Reading a minibinder interface on a VapC toxin

The target is a type II toxin-antitoxin system VapC family toxin from Brevundimonas: MTITIDTNVLVRLIVGDDPDQTRSARTEVLAAERVVVTLVALCEAVWVLKSRYGFGRDEIGRAIGVFLSIPSVIVDRPTVEHGLAHLNEGGDFTDAIIAAEGLALGGQSFVSFDRKAIRRLTQSGLAARLPGTLAK

The starting design is a 74-residue minibinder: MTVYERAYLEVIKGAAEDGGLSPRMKQVFANAKVFFADNPEVMEILELLLENPDDEPIPEEIKQKIRDLLEKNQ

The two are predicted to dock like this:
Amino acid sequence: MTITIDTNVLVRLIVGDDPDQTRSARTEVLAAERVVVTLVALCEAVWVLKSRYGFGRDEIGRAIGVFLSIPSVIVDRPTVEHGLAHLNEGGDFTDAIIAAEGLALGGQSFVSFDRKAIRRLTQSGLAARLPGTLAK
Amino acid sequence: MTVYERAYLEVIKGAAEDGGLSPRMKQVFANAKVFFADNPEVMEILELLLENPDDEPIPEEIKQKIRDLLEKNQ
């Protein structure tokens, strides 16, 4: 069976802070042949880990890395790995996912008010700029 | 060793080389334990890391054990 899990199931598997829900989530994942995780659910889980659980940057990267090591997990791995590399360099995971999805949809430049995001994404090889600043 | 076991060990190696493991990170690693229970070498490394006192630097011999296992299974 191939299943898709939502943000809350993903968070239970990572954090394990509700024994009954964690057991149920673990049982479901162990029984499935494939467990699909969407980029949206993953980005939301990152926000929950940061905002609700106080995970730091390194802890988030490790938590995602551990989860991706589970054999049955299906995700857009190149996009997620790009996000993890960006996170490891001090960037925001979700910004990297947005930029990568944008490129896949034909976007040629990442436009943001966040100067740090622009600097870090440019260092990783993306075209990025502030609104209203076209480079020659 | 499978590609998945290698990926798990790579995350563990990075955490161990950065310093000690917090109780939170120990729980994150332990939560995935069931998915790797078939590999005794992975399980041995995980148990050594979980037994190390919270936040205390990981002994060099444990870090070397992780590196050696990853090298043997390229």

The site is a mostly helical surface. Its nonpolar residues include Leu13, Ile14, Val29, Leu30, Phe55, Val66, Phe67 and Ile70, and its polar ones include Arg26, Glu59, Arg62 and Ser69. The binder meets it mainly with its first two helices. All structures and binding effects here are computed, and however plausible they look, none has been measured. Each mutant is built on the current lead, initially the starting design, and compared with it.

1. What does A15G+F29A+N31I do? The result is a large predicted loss, with no reliable pose. In the lead, binder Ala15 on helix 1 touches target Arg62. On helix 2, Phe29 covers target Val66 and Asn31 hydrogen-bonds to the backbone of target Ile14 and Val15. The substitutions remove nonpolar surface and a hydrogen-bonding amide together, so the blame cannot be divided.

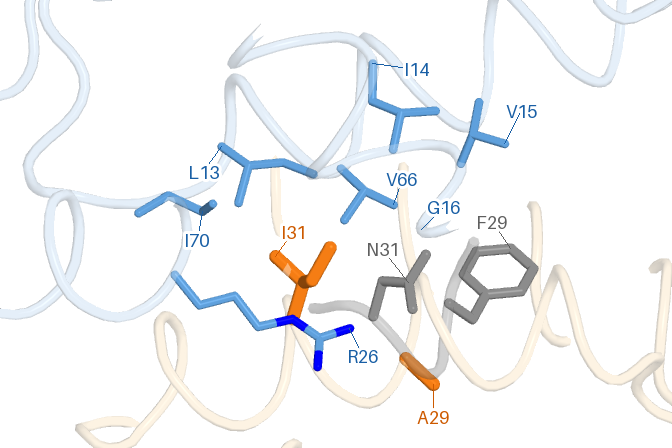
N31I and F29A near target Ile14, Val15 and Val66, with old side chains gray, new ones orange and target residues blue. Here and below, any dashes link polar atoms that lie close in one sampled model; some don't hold up in repeat predictions, and the text doesn't count them.

2. How does R24K, on helix 2, fare? It is predicted to be neutral, and the lead stays. Arginine forms a salt bridge with target Glu59, rests on Phe55 and hydrogen-bonds to the backbone of Tyr53 and Gly54. Lysine keeps all but the Tyr53 bond, which therefore seems dispensable.

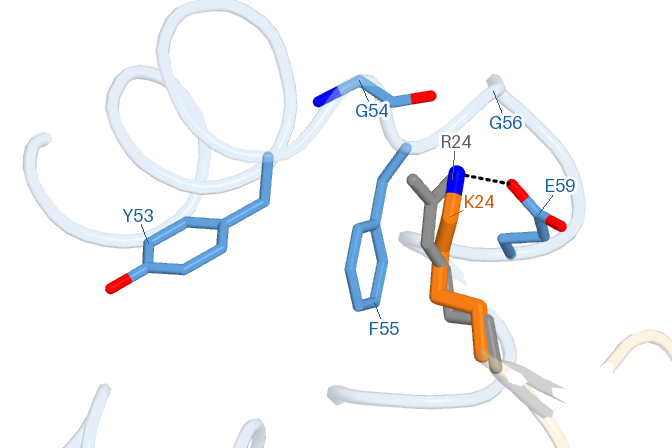
R24K with target Tyr53, Gly54, Phe55 and Glu59.

3. What follows from M25H+V28L+F35Y, all on helix 2? This mutant is predicted to be strongly deleterious and cannot be placed with confidence. In the lead, Met25 lies against target Glu59 and Arg62, Val28 against target Phe55 and Ala63, and Phe35 against target Val29, Leu30 and Ile70. Three packing surfaces change shape at once, leaving the cause open.

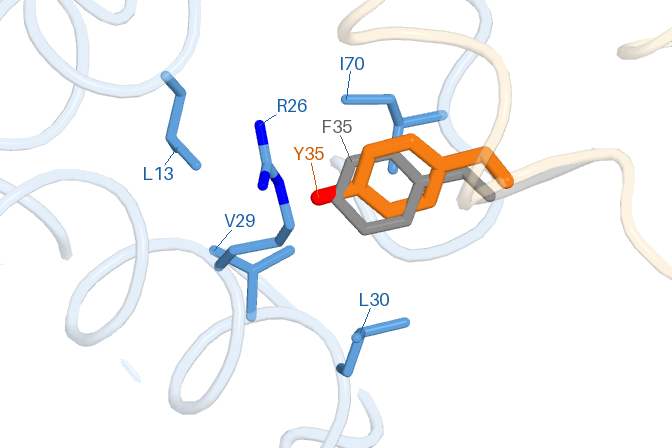
F35Y, laid onto the earlier design's pose, with target Val29, Leu30 and Ile70.

4. And D18N+V28P? A large loss is predicted. On helix 1, Asp18 gives up its salt bridge with target Arg62, which the neutral asparagine hardly reaches. Pro28 keeps target Ala63 but trades Phe55 for Ile14, and binder Ala15 and Met25 also lose hold of Arg62. Both the missing charge and a proline that strains helix 2 could contribute.

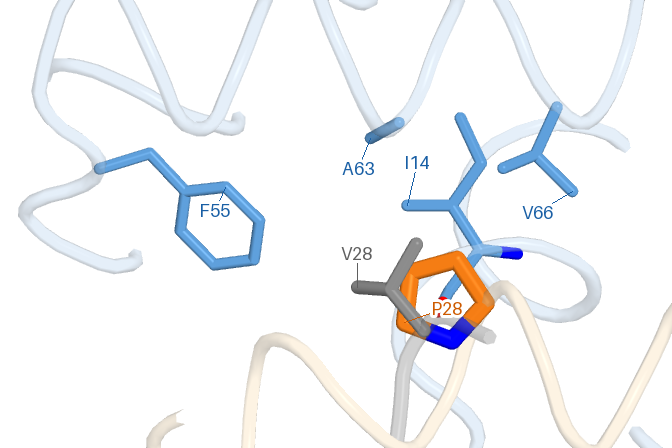
V28P with target Ile14, Phe55 and Ala63.

5. What comes of Y8H+V34T+F35W? The mutant is predicted to be deleterious. On helix 1, His8 keeps tyrosine's contact with target Val66 and adds a hydrogen bond to Ser69. On helix 2, position 34 leaves target Leu30 to hydrogen-bond with Arg26, which Trp35 also reaches. Binder Arg24 and Asn31 each lose a bond to the target backbone, although Asn31 finds another. Added polar contacts do not guarantee a better design.

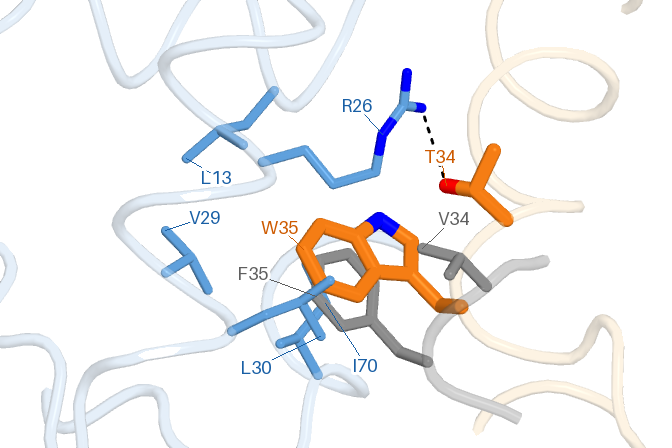
F35W and V34T with target Arg26, Val29, Leu30 and Ile70.

6. How does the design respond to A15S+M25K? It suffers a large predicted loss, and its pose becomes uncertain. Both original side chains are nonpolar and lie against target Arg62. Lysine might pair with target Glu59, but it also brings positive charge toward that arginine, a possible cost that cannot be separated from the serine's effect.

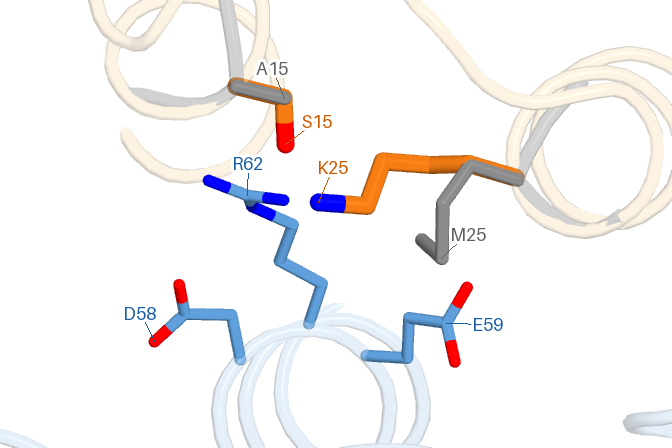
M25K and A15S, laid onto the earlier design's pose, with target Asp58, Glu59 and Arg62.

7. What does F35Y do alone? The substitution is predicted to be neutral and is not kept. The ring still sits against target Val29, Leu30 and Ile70, apparently with room for a hydroxyl. This points to M25H, V28L or the combination as the trouble in mutant 3.

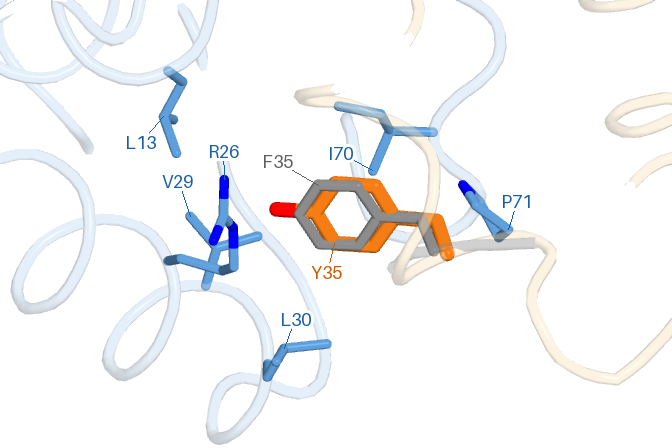
F35Y with target Val29, Leu30 and Ile70.

8. What is the effect of A7H+A15I on helix 1? The pair is predicted to be strongly deleterious. Ala7 fits against target Ser69, whereas histidine only grazes Gly65 and Ser69. Ile15 still meets target Arg62, and new contacts appear elsewhere. Larger side chains at these close approaches may shift the helix.

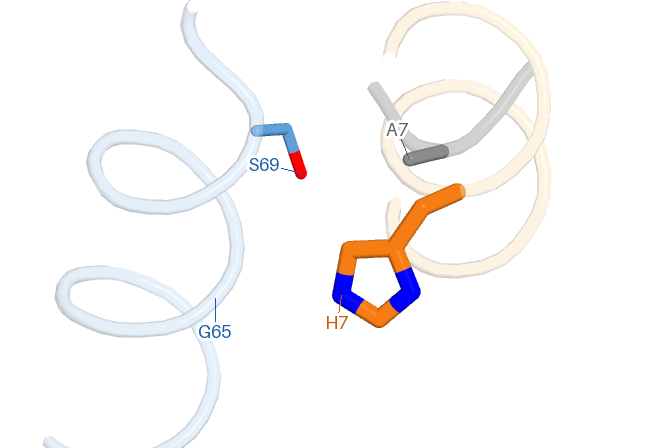
A7H with target Gly65 and Ser69.

9. Where does Y4F+A7P+F35L lead? It leads to a large predicted loss. On helix 1, Phe4 keeps target Pro71 but loses tyrosine's contact with Ser69. Pro7 still touches that serine, though proline may distort the helix. Leu35 falls short of target Val29, and binder Val34 leaves target Leu30, so both helices give up packing.

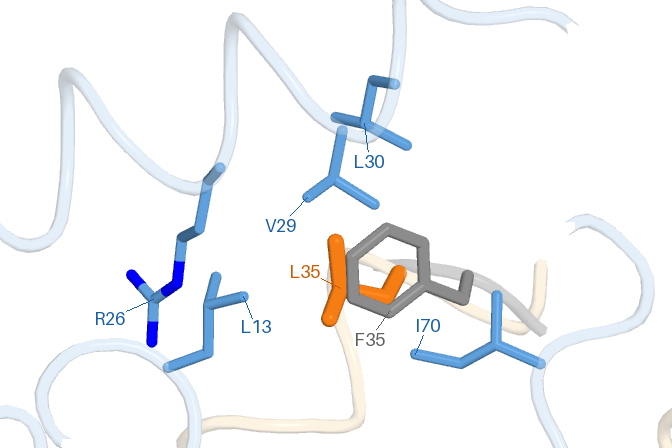
F35L with target Val29, Leu30 and Ile70.

10. What about M25Q by itself? This single substitution is predicted to be strongly deleterious, leaving no dependable pose. Glutamine is close to methionine in length but ends in a polar amide. With histidine and lysine also appearing in losing mutants, the likely lesson is that position 25 needs nonpolar packing against the carbon stems of target Glu59 and Arg62.

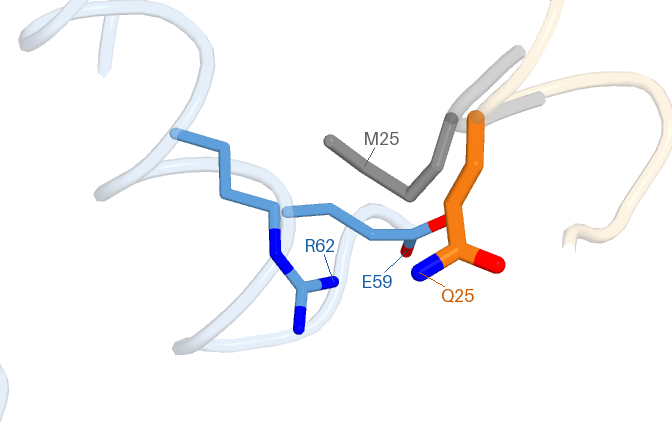
M25Q with target Glu59 and Arg62.

11. How does V28A+N31H+F36Y turn out? The predicted loss is large, and no convincing complex emerges. Alanine offers less surface to target Phe55 and Ala63, and histidine may not reproduce Asn31's bonds to the target backbone. Phe36, in the loop after helix 2 and against target Ser69, gains a hydroxyl. None of these effects is isolated.

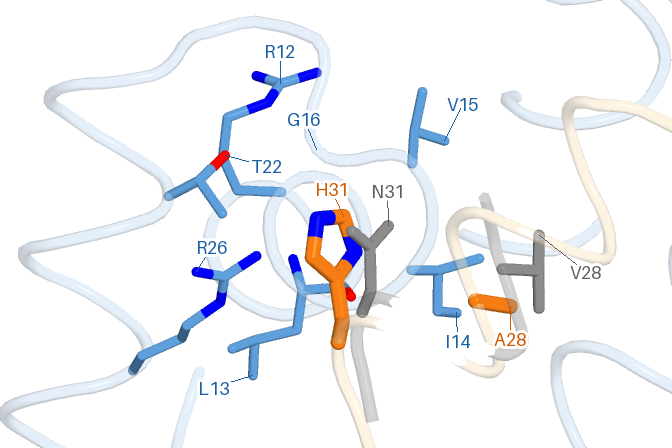
N31H and V28A, with target Ile14, Val15 and Arg26 among the residues drawn.

12. What happens with A7S? It is predicted to be beneficial and becomes the current lead. Serine preserves alanine's contact with target Ser69 and adds a hydrogen bond, while the backbone of binder Tyr8 gains another to the same residue. A small hydroxyl-bearing side chain seems to suit this close approach.

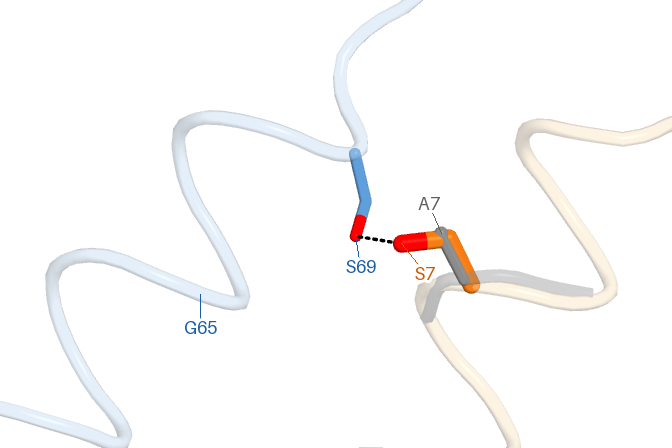
A7S with target Gly65 and Ser69.

13. What does R24E do to the current lead? It brings a large predicted loss. Glutamate retains the contact with target Phe55 but loses the Glu59 salt bridge and both bonds to the target backbone. Since lysine was tolerated, placing a negative charge near Glu59 is a likely cause.

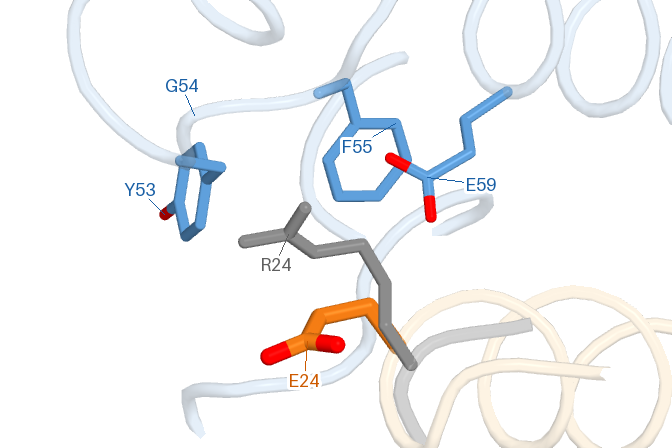
R24E with target Tyr53, Gly54, Phe55 and Glu59.

14. What comes of A32F+E51K? This is a predicted gain, and both substitutions enter the lead. Ala32 on helix 2 scarcely reaches target Val66, but phenylalanine contacts Leu13, Ile14, Val66, Phe67 and Ile70. Position 51, on helix 3, has no lasting target contact either way. Filling the hydrophobic pocket is the likelier explanation, although neither substitution is tested alone.

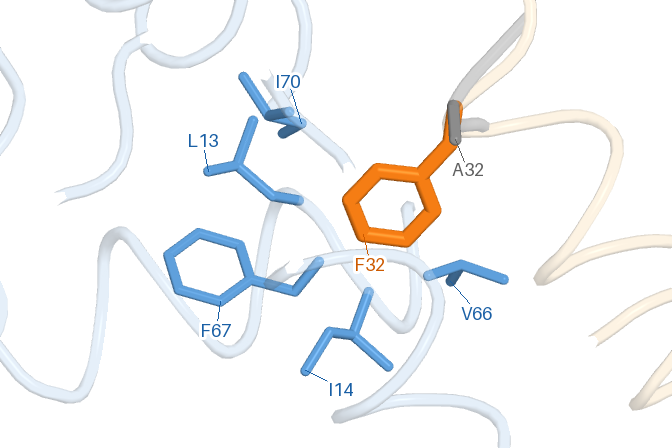
A32F with target Leu13, Ile14, Val66, Phe67 and Ile70.

15. How does F29S+F35L fare? It is predicted to be strongly deleterious, with no trustworthy pose. The lead uses these two helix 2 rings to cover target Val66 and the patch of Val29, Leu30 and Ile70. Removing both probably leaves too little nonpolar contact, even with binder Phe32 present.

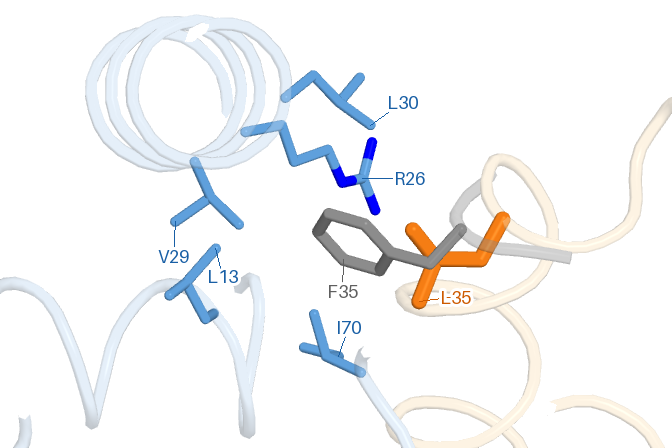
F35L with target Val29, Leu30 and Ile70.

16. And Y4L, near the start of helix 1? A large loss is predicted. Leucine touches target Ser69 and Pro71 just as tyrosine does, so the contacts do not explain the result. The ring's shape or its hydroxyl may matter.

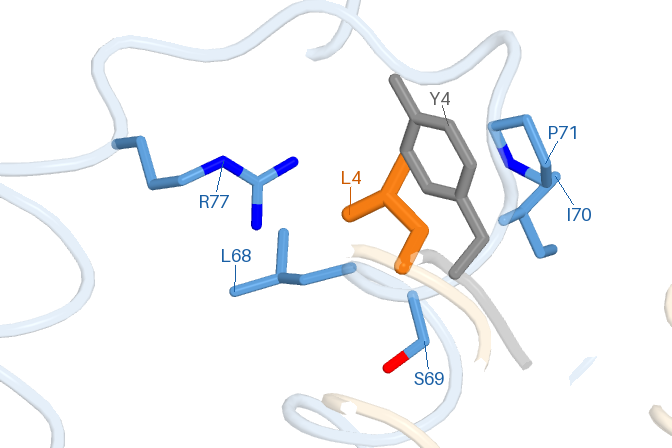
Y4L with target Ser69 and Pro71.

17. What follows from A15V+F32M? The pair is predicted to be deleterious. Val15 stays against target Arg62. Met32 keeps target Ile14, Val66 and Phe67 but loses Leu13 and Ile70, which binder Phe35 and Phe36 now respectively touch. A flexible chain may fill the pocket less well than a ring, though the bulkier valine could also be responsible.

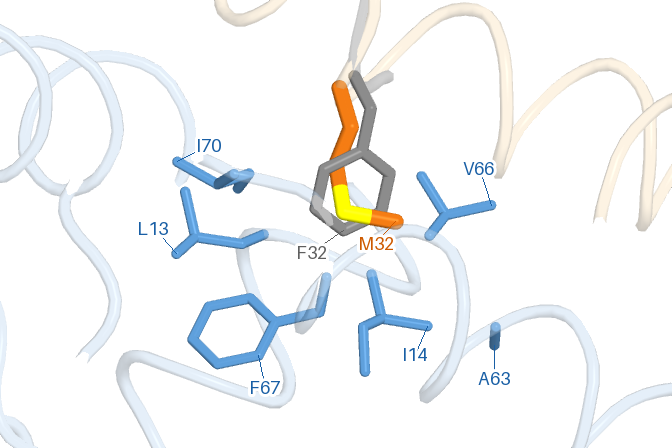
F32M with target Leu13, Ile14, Val66, Phe67 and Ile70.

18. What is the effect of A15S+F35L? The outcome is a large predicted loss. Ser15 adds a hydrogen bond to target Arg62, but Leu35 again misses target Val29, and binder Val34 again loses target Leu30. Every mutant containing F35L does badly, which suggests a need for the ring, though that substitution always has company.

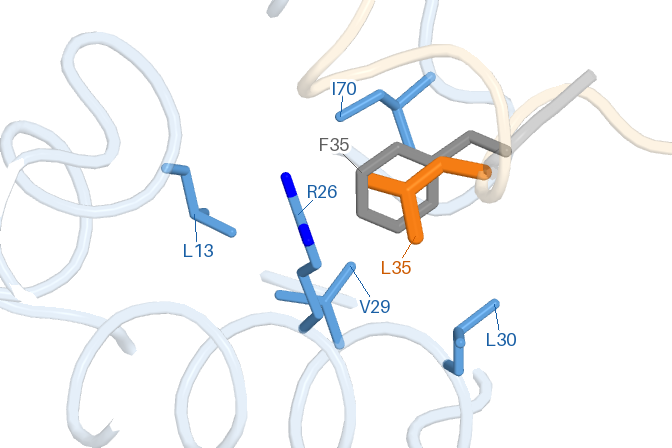
F35L with target Val29, Leu30 and Ile70.

19. What does V11I+R24N+N52H do? It is predicted to be beneficial, and all three substitutions are kept. On helix 1, Ile11 presents a larger side chain to the target residues valine touched: Arg62, Gly65 and Val66. Asn24 gives up the salt bridge and backbone bonds but stays on target Phe55 and hydrogen-bonds to Glu59, as binder Ser22 now does too. Loop position 52 makes no persistent target contact before or after. The credit cannot be assigned, but position 24 apparently can do without a positive charge.

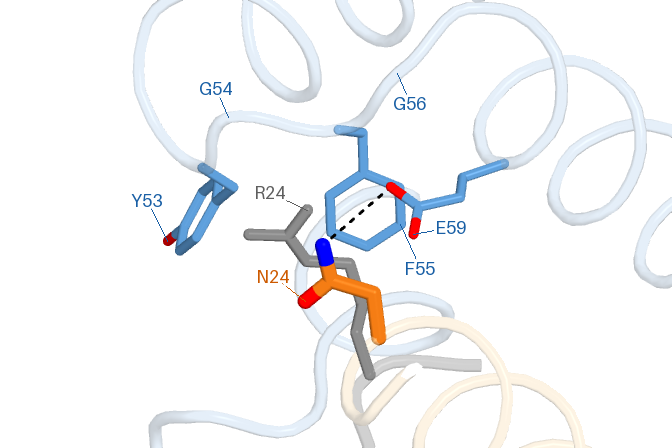
R24N with target Tyr53, Gly54, Phe55 and Glu59.

The best design overall is mutant 19, carrying A7S+V11I+R24N+A32F+E51K+N52H. It has a confidently modelled interface and a large predicted gain over the start.

Its sequence is: MTVYERSYLEIIKGAAEDGGLSPNMKQVFANFKVFFADNPEVMEILELLLKHPDDEPIPEEIKQKIRDLLEKNQ

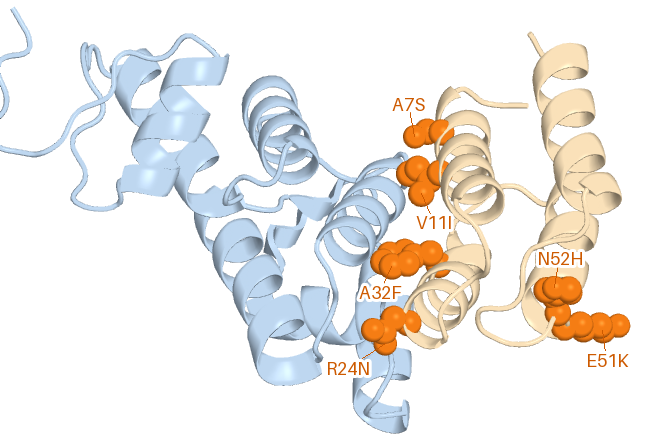
The final complex, with the target pale blue, the binder pale orange and side chains that differ from the start as orange spheres.

What does this target want from a binder? The predictions favor a nonpolar face on helix 2. Phe32 fills the pocket around target Ile14 and Phe67, phenylalanine or tyrosine at 35 covers target Val29, Leu30 and Ile70, and Met25 lies along target Glu59 and Arg62. Binder Val28 and Phe29 look worth retaining, though they were only changed in combinations. On helix 1, the predictions favor Tyr4 against target Pro71, a small hydrogen-bonding serine at 7 and, less certainly, isoleucine at 11 and alanine at 15.

Around that packing, the favored polar partners are Asp18 for target Arg62, Asn31 for the backbone of target Ile14 and Val15, and a hydrogen-bond donor at 24 for target Glu59. The clearest things to avoid are glutamate at 24, glutamine at 25 and leucine at 4. Combined substitutions also argue against helical prolines, bulk at 7 or 15, and removing the aromatic rings of helix 2.